# Designing a minibinder against a folate-pathway pyrophosphokinase

How does a small protein grip a surface that is greasy in some places and polar in others? This site mixes aromatic and aliphatic side chains with histidines, charged groups and exposed backbone. A binder must cover the hydrocarbon without leaving polar groups buried and unpaired.

The target is 2-amino-4-hydroxy-6-hydroxymethyldihydropteridine pyrophosphokinase from Thermodesulfobacteriota, and the binder has 86 residues. All structures and binding outcomes here are computed predictions, not measurements.

Target sequence: MHKVFVGIGSNLGDKKSYCKRALAFLNILPQTKIKRCSSFYLTEPVKEKNQPWFLNLVVLLQTDLGYQQLFFWLKHIEHILGRFPTWEKGPRIIDLDLLLYDDLIINSPNLIIPHPQFHKRGFVLAPLAEIAQEEIHPLLKQSFKQLWANHKFKEWVIRLK

Starting binder: SRAAKLRRLAYGLDPKGLADFFYDVVDTDNSSDDTEKKKALVKMVIKVLKELIAESTEDTKEEARVRIQMVTFLDMLQAYLKRLNQ

This is the structural model for those sequences.
């Protein structure tokens, strides 16, 4: 059994509905169980003022799938929910990001674990600190609690109920 | 019928309707508690998806979008059916 953190996000359409649907598809993956699910977080856009706000959450999974198989299934869920990389160029209706897989460090063209930007993103750190505050980032060697406490983000990150 | 609805959505090239339909198949809140009813639904959807994929083309963006949706959900349902049989 592997310990995995997946980020789920949406900034287009019925964001909460899309995130909940992603959870439903995660729940039926082979050899996989959702162990914890963070609150939803609403985050102010940084670069483009007129973009819709982001809705994000993080889930803790327990799985027997290898990281490549799990990544493959996450892409399947994105496609099922209507994201098509060849024909869509704008904001994403749903993203599923593989944040951490045990303490593995992977650096390949299509997949980087730990996710290279997650320690710089309040919409990732806040939910991680909520559900897994004592977990240690395998490269930075700091807990999620420490990373969150030491962050200097200017954008609003609002925990929803 | 559920099969007729799935065929209409696919022939109509309706990606949002298909995403809604596929969510309804896997949503535990809307599904029966009876595992045998769930297996029967999943088997029916697998059968219809295989037929629709075999008939489908990718001549337009819309056709290719719907085909990708169906192929990826078929793959997931086949894995899910295996889990339900355990």
């Amino acid at each position: 059994m592997h310990k995995v953190f997946v980020g789920i996000g949406s900034n287009l359409g019925d964001k909460k509905s899309y995130c909940k649907r992603a959870l439903a598809f995660l729940n039926i993956l082979p050899q996989t169980k959702i162990k914890r699910c963070s609150s939803f977080y609403l985050t102010e856009p940084v670069k483009e003022k007129n973009q819709p706000w982001f809705l994000n959450l993080v889930v803790l999974l327990q799985t027997d799938l290898g990281y490549q198989q799990l990544f493959f299934w996450l892409k399947h869920i994105e496609h099922i929910l209507g994201r098509f990389p060849t024909w869509e160029k704008g904001p994403r209706i749903i993203d599923l990001d593989l944040l951490l897989y045990d303490d593995l460090i992977i650096n390949s063209p299509n997949l980087i674990i730990p996710h290279p930007q997650f320690h710089k993103r309040g919409f990732v750190l806040a939910p991680l600190a909520e559900i897994a505050q004592e977990e240690i980032h395998p490269l930075l060697k700091q807990s999620f609690k420490q990373l969150w406490a030491n962050h200097k983000f200017k954008e609003w990150v609002i925990r929803l109920k | 019928s559920r099969a007729a609805k799935l065929r209409r959505l696919a022939y109509g090239l309706d990606p949002k309707g298909l995403a809604d339909f596929f969510y309804d198949v896997v949503d535990t809140d809307n599904s029966s508690d009876d595992t045998e009813k769930k297996k029967a639904l999943v088997k029916m959807v697998i059968k219809v998806l295989k037929e629709l994929i075999a008939e489908s083309t990718e001549d337009t963006k819309e056709e290719a979008r719907v085909r990708i949706q169906m192929v990826t959900f078929l793959d997931m349902l086949q894995a899910y059916l295996k889990r339900l049989n355990q």

The binder's second and fourth helices face the target. Every swap is made in the binder, on the best design so far, called the incumbent.

## Y to L at position 23

Under this swap, interaction with the target is predicted to be strongly disfavoured. Binder Y23 lies on the second helix against target R21 and A24. Leucine keeps R21 and reaches target F25, but loses A24. A broad, flat ring probably covers this patch better than a short branched chain. The starting design remains the incumbent.

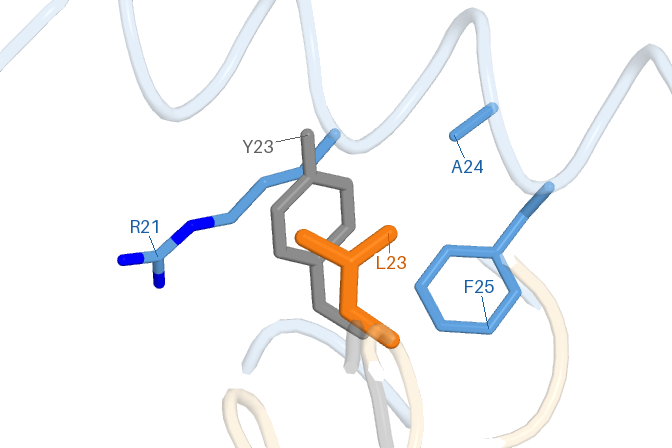
Y to L at position 23 beside target R21, A24 and F25, with the old side chain gray, the new one orange and target residues blue. Here and below, any dashes link polar atoms that lie close in one sampled model; the discussion ignores those that don't recur across predictions.

## K to E at position 37, R to E at 65, I to M at 68, T to D at 72

Relative to the incumbent, predicted binding deteriorates sharply, and the model cannot place the binder with confidence. In the incumbent, K37 has no steady contact, while fourth-helix R65, I68 and T72 cover target F84, H79 and H76. Two new carboxylates on that face may be costly to bury, but no swap can be blamed individually. All are dropped.

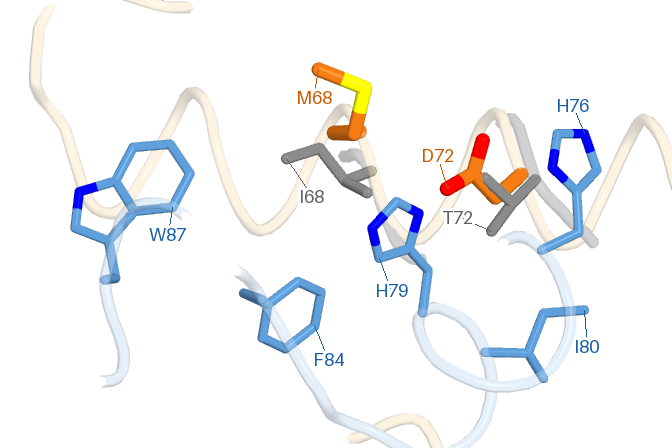
T to D at position 72 and I to M at 68, overlaid on the earlier pose, near target H76, H79, I80 and F84.

## R to K at position 65

What this swap produces is tighter predicted binding. Arginine rests on target F84, whereas lysine touches both F84 and W87; binder Y23 also gains target F25. The charge is conserved, so the slimmer side chain plausibly fits these loop aromatics better. K65 enters the incumbent.

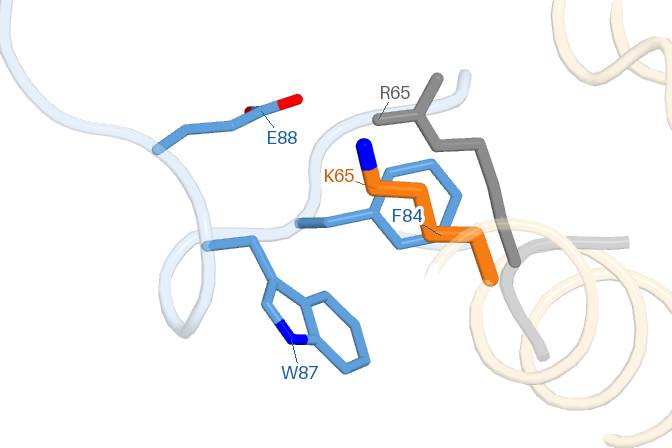
R to K at position 65, with target F84, W87 and E88.

## T to N at position 72

With this swap, the binder is likely on par with the incumbent. Threonine sits against target H76 and H79. Asparagine keeps both, adds target I80 and hydrogen-bonds to H79, while binder Y23 loses target F25. A new hydrogen bond may only repay the cost of stripping water from its partners. The incumbent stands.

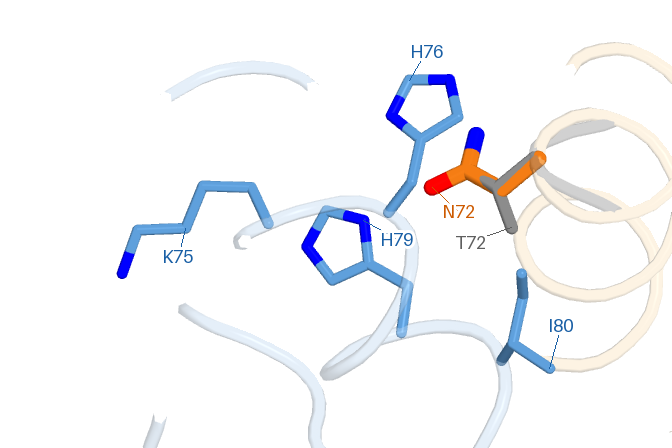
T to N at position 72, with target H76, H79 and I80.

## A to V at position 19, Y to F at 23, K to L at 65, D to L at 75

Should these swaps be made, predicted recognition of the target deteriorates greatly, and no reliable pose emerges. Valine adds bulk where binder A19 meets target L81. The others remove the hydroxyl of Y23, the charge of K65 and the hydrogen bond from D75 to target H76. A greasier face is evidently not enough, though the culprit is unresolved. None is kept.

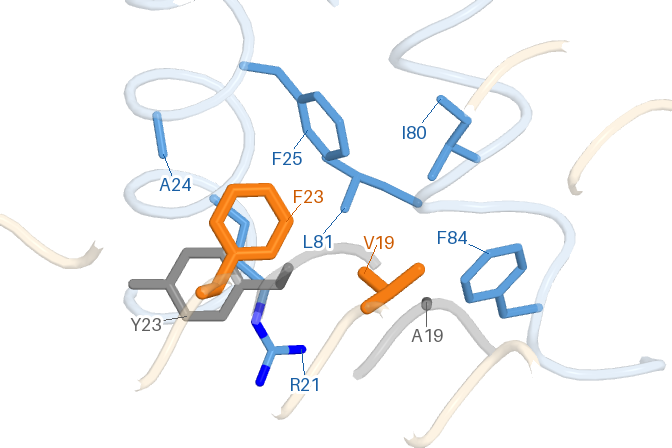
Y to F at position 23 and A to V at 19, with target R21, A24, F25 and L81.

## Y to R at position 23, V to I at 26, T to V at 72, F to I at 73

For the complex, this set is predicted to reduce affinity severely, leaving the binder's placement uncertain. In the incumbent, Y23, V26 and F73 all touch target F25, and T72 meets the two histidines. Losing two rings around F25 while putting a positive charge near target R21 could explain the result. The set is discarded.

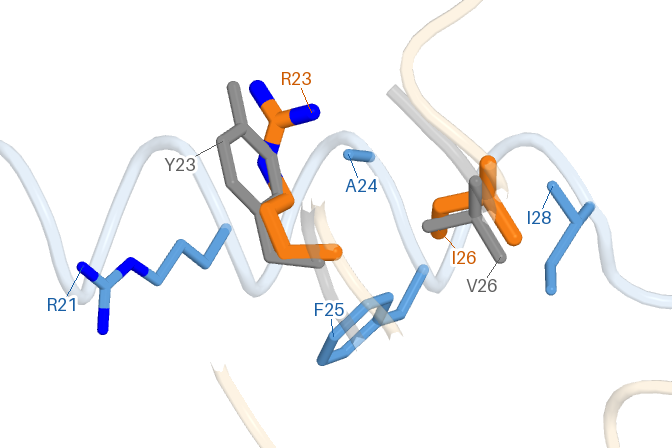
Y to R at position 23 and V to I at 26, with target R21, A24, F25 and I28.

## Q to T at position 69

Under this variant, the modelled interaction is heavily disfavoured. Binder Q69, on the fourth helix, lies against target I80 and hydrogen-bonds to its backbone. Threonine, apparently too short for that job, only grazes target H79. Binder A19, F22 and Y23 also lose contacts, suggesting that glutamine helps seat both helices. Q69 stays.

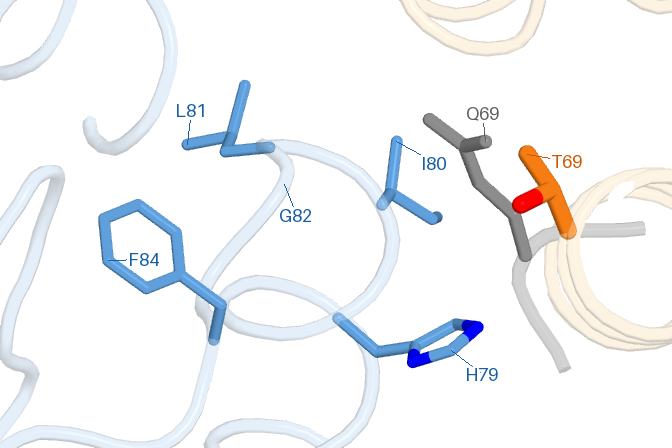
Q to T at position 69, with target H79, I80, L81 and F84.

## D to G at position 20, K to M at 65, I to S at 68, F to H at 73

Against the incumbent, computed binding falls steeply, with no trustworthy pose. Glycine cannot make the salt bridge from binder D20 to target R21, and methionine removes the charge at 65. Serine and histidine bring polarity where I68 covers target H79 and W87, and F73 covers target F25 and I80. Any of these could hurt, and none is carried forward.

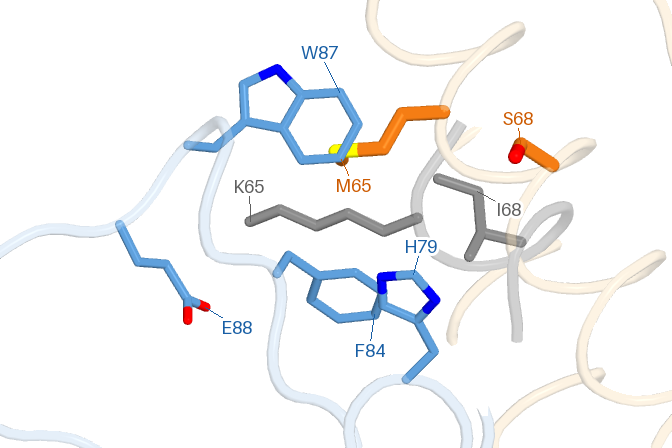
K to M at position 65 and I to S at 68, overlaid on the earlier pose, near target H79, F84 and W87.

## M to I at position 76

This swap yields essentially unaltered predicted binding. Binder M76 sits in the hydrophobic centre, among target F25, I28, W73, I77 and I80. Isoleucine trades I77 for L29 and keeps the rest, so the pocket seems to accept either nonpolar shape. The incumbent retains methionine.

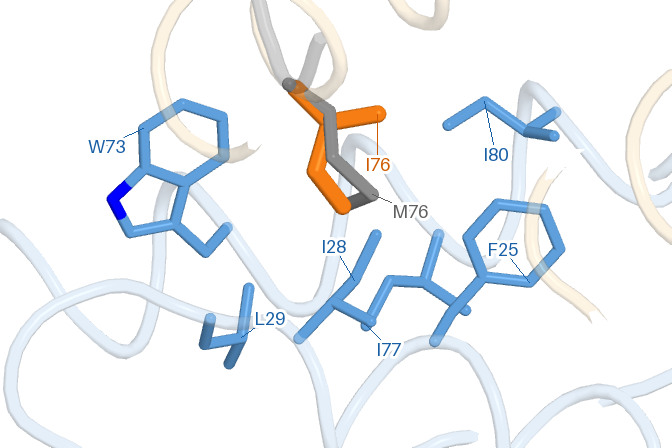
M to I at position 76, with target F25, I28, L29, W73, I77 and I80.

## K to Q at position 65, F to M at 73, A to V at 79, R to K at 83

With these swaps, the design is likely a poorer binder than the incumbent. M73 and V79 keep their predecessors' partners. Q65 gains a hydrogen bond to the backbone of target G82 but loses target W87, as do binder A64 and I68. K83 bonds to the backbone of target N27 alone, where arginine also reaches L29. These losses may explain the decline, and the set is dropped.

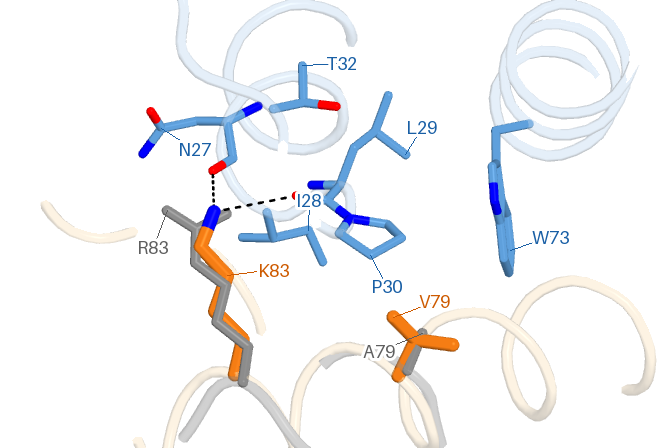
R to K at position 83 and A to V at 79, with target N27, L29, P30 and W73.

## D to E at position 75

Should this swap be made, recognition is expected to continue about unaltered. Both acids hydrogen-bond to target H76, although glutamate leans on that histidine instead of target W73. Preserving the bond may matter more than chain length. D75 stays.

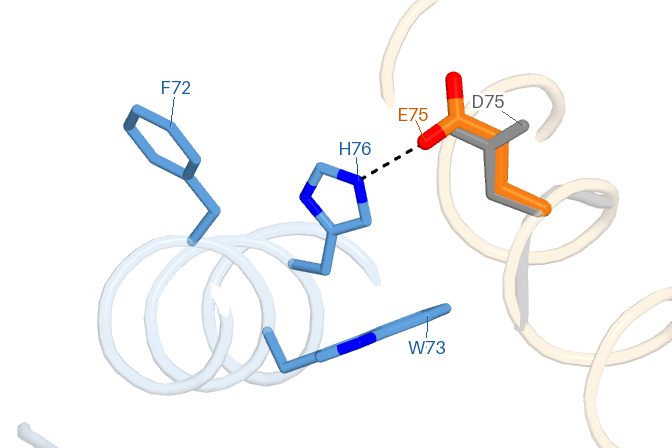
D to E at position 75, with target F72, W73 and H76.

## D to L at position 29, T to G at 57, E to T at 58, T to N at 72

For the complex, this combination is predicted to enhance affinity. N72 again bonds to target H79, but it is neutral when tried alone. Second-helix position 29 and loop positions 57 and 58 have no steady target contact before or after. However, binder V26 now touches target A24, and binder N30 hydrogen-bonds to target N27 and the backbone of A24. The swaps may help indirectly by settling the second helix, though credit cannot be divided. All four enter the incumbent.

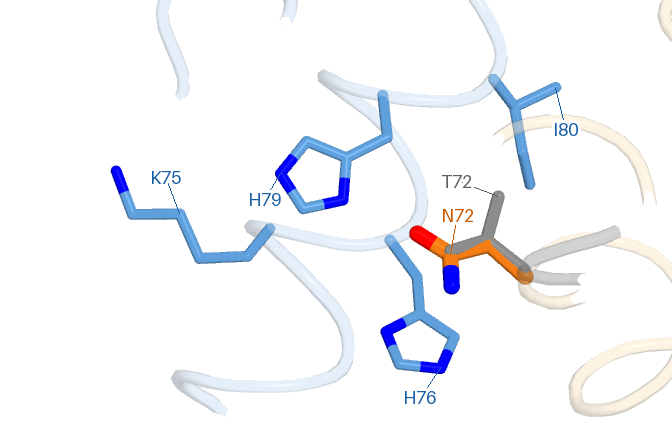
T to N at position 72, with target K75, H76, H79 and I80.

## N to Q at position 72

Under this swap, the predicted interaction is largely unaffected. Glutamine keeps asparagine's contacts with target H76, H79 and I80, including the hydrogen bond to H79. There appears to be room for a longer amide. N72 remains.

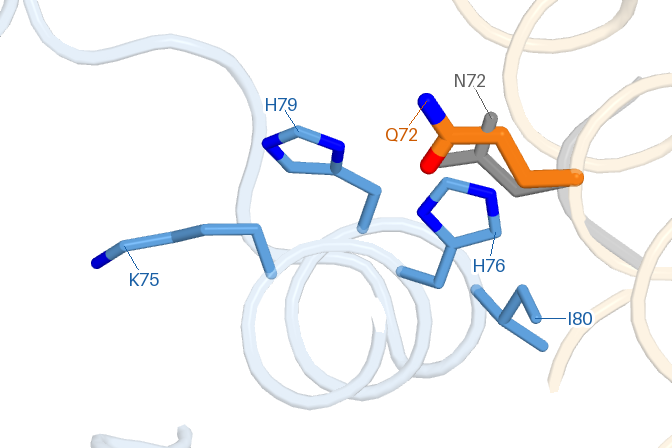
N to Q at position 72, with target H76, H79 and I80.

## F to K at position 22, K to M at 65, M to N at 76, R to Y at 83

Relative to the incumbent, modelled binding worsens drastically, and the pose becomes uncertain. Lysine replaces a ring lying on target I80, and asparagine puts an amide into the hydrophobic centre. The charge at 65 goes, as does the arginine bonding to the backbone of target L29. Burying polar groups is a plausible cause, but is not tested separately. The incumbent stands.

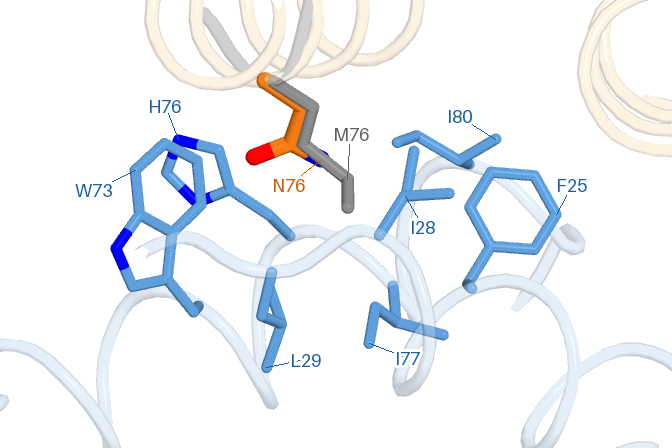
M to N at position 76, overlaid on the earlier pose, among target F25, I28, W73, I77 and I80.

## L to Y at position 13, P to K at 15, T to D at 58, I to M at 68

What these swaps produce is much the same predicted binding. Loop positions 13 and 58 still lack steady target contact, and K15 touches target F84 as proline does. M68 keeps target H79 and exchanges P85 for F84. These positions seem tolerant, although opposing effects could cancel. None is adopted.

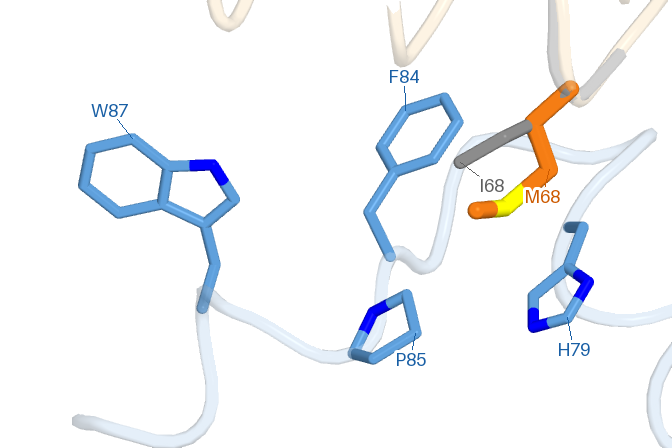
I to M at position 68, with target H79, F84, P85 and W87.

## N to S at position 72

With serine here, the binder is likely level with the incumbent. It keeps target H76 and I80 but loses H79 altogether, suggesting that the hydrogen bond there is dispensable. N72 is retained.

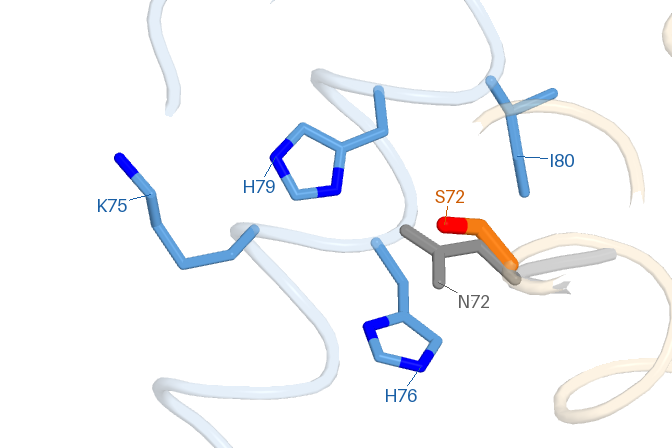
N to S at position 72, with target H76, H79 and I80.

## What this target wants

The best design carries L29, G57, T58, K65 and N72. It is predicted to bind far better than the start, with a confidently modelled interface.

Final binder: SRAAKLRRLAYGLDPKGLADFFYDVVDTLNSSDDTEKKKALVKMVIKVLKELIAESGTDTKEEAKVRIQMVNFLDMLQAYLKRLNQ

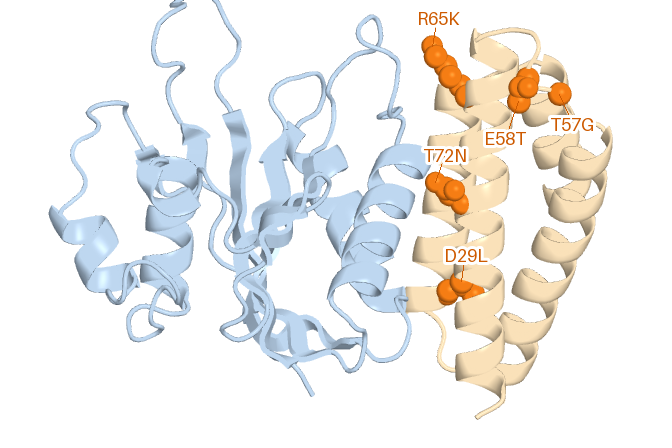
The whole final complex, with the target pale blue, the binder pale orange and side chains that differ from the start as orange spheres.

The predictions favour a nonpolar centre, with binder F22, V26, F73 and M76 (or I76) covering the patch around target F25, I28 and I80. Single swaps give the clearest preferences: tyrosine over leucine at 23, glutamine over threonine at 69 for reaching the backbone of target I80, and lysine over arginine at 65 beside target F84 and W87.

Around that centre, the favoured design pairs binder D20 with target R21, N30 with target N27, and R83 with the backbone of target L29, though none of these is tested alone. Position 75 accepts either acid facing target H76, and 72 accepts the neutral polar residues T, N, Q and S.

The predictions argue against the shorter side chains tried at 23 and 69. On the weaker evidence of combined swaps, they also discourage polar groups in the hydrophobic centre, new acids at 65 and 72, and wholesale replacement of polar contacts with hydrocarbon.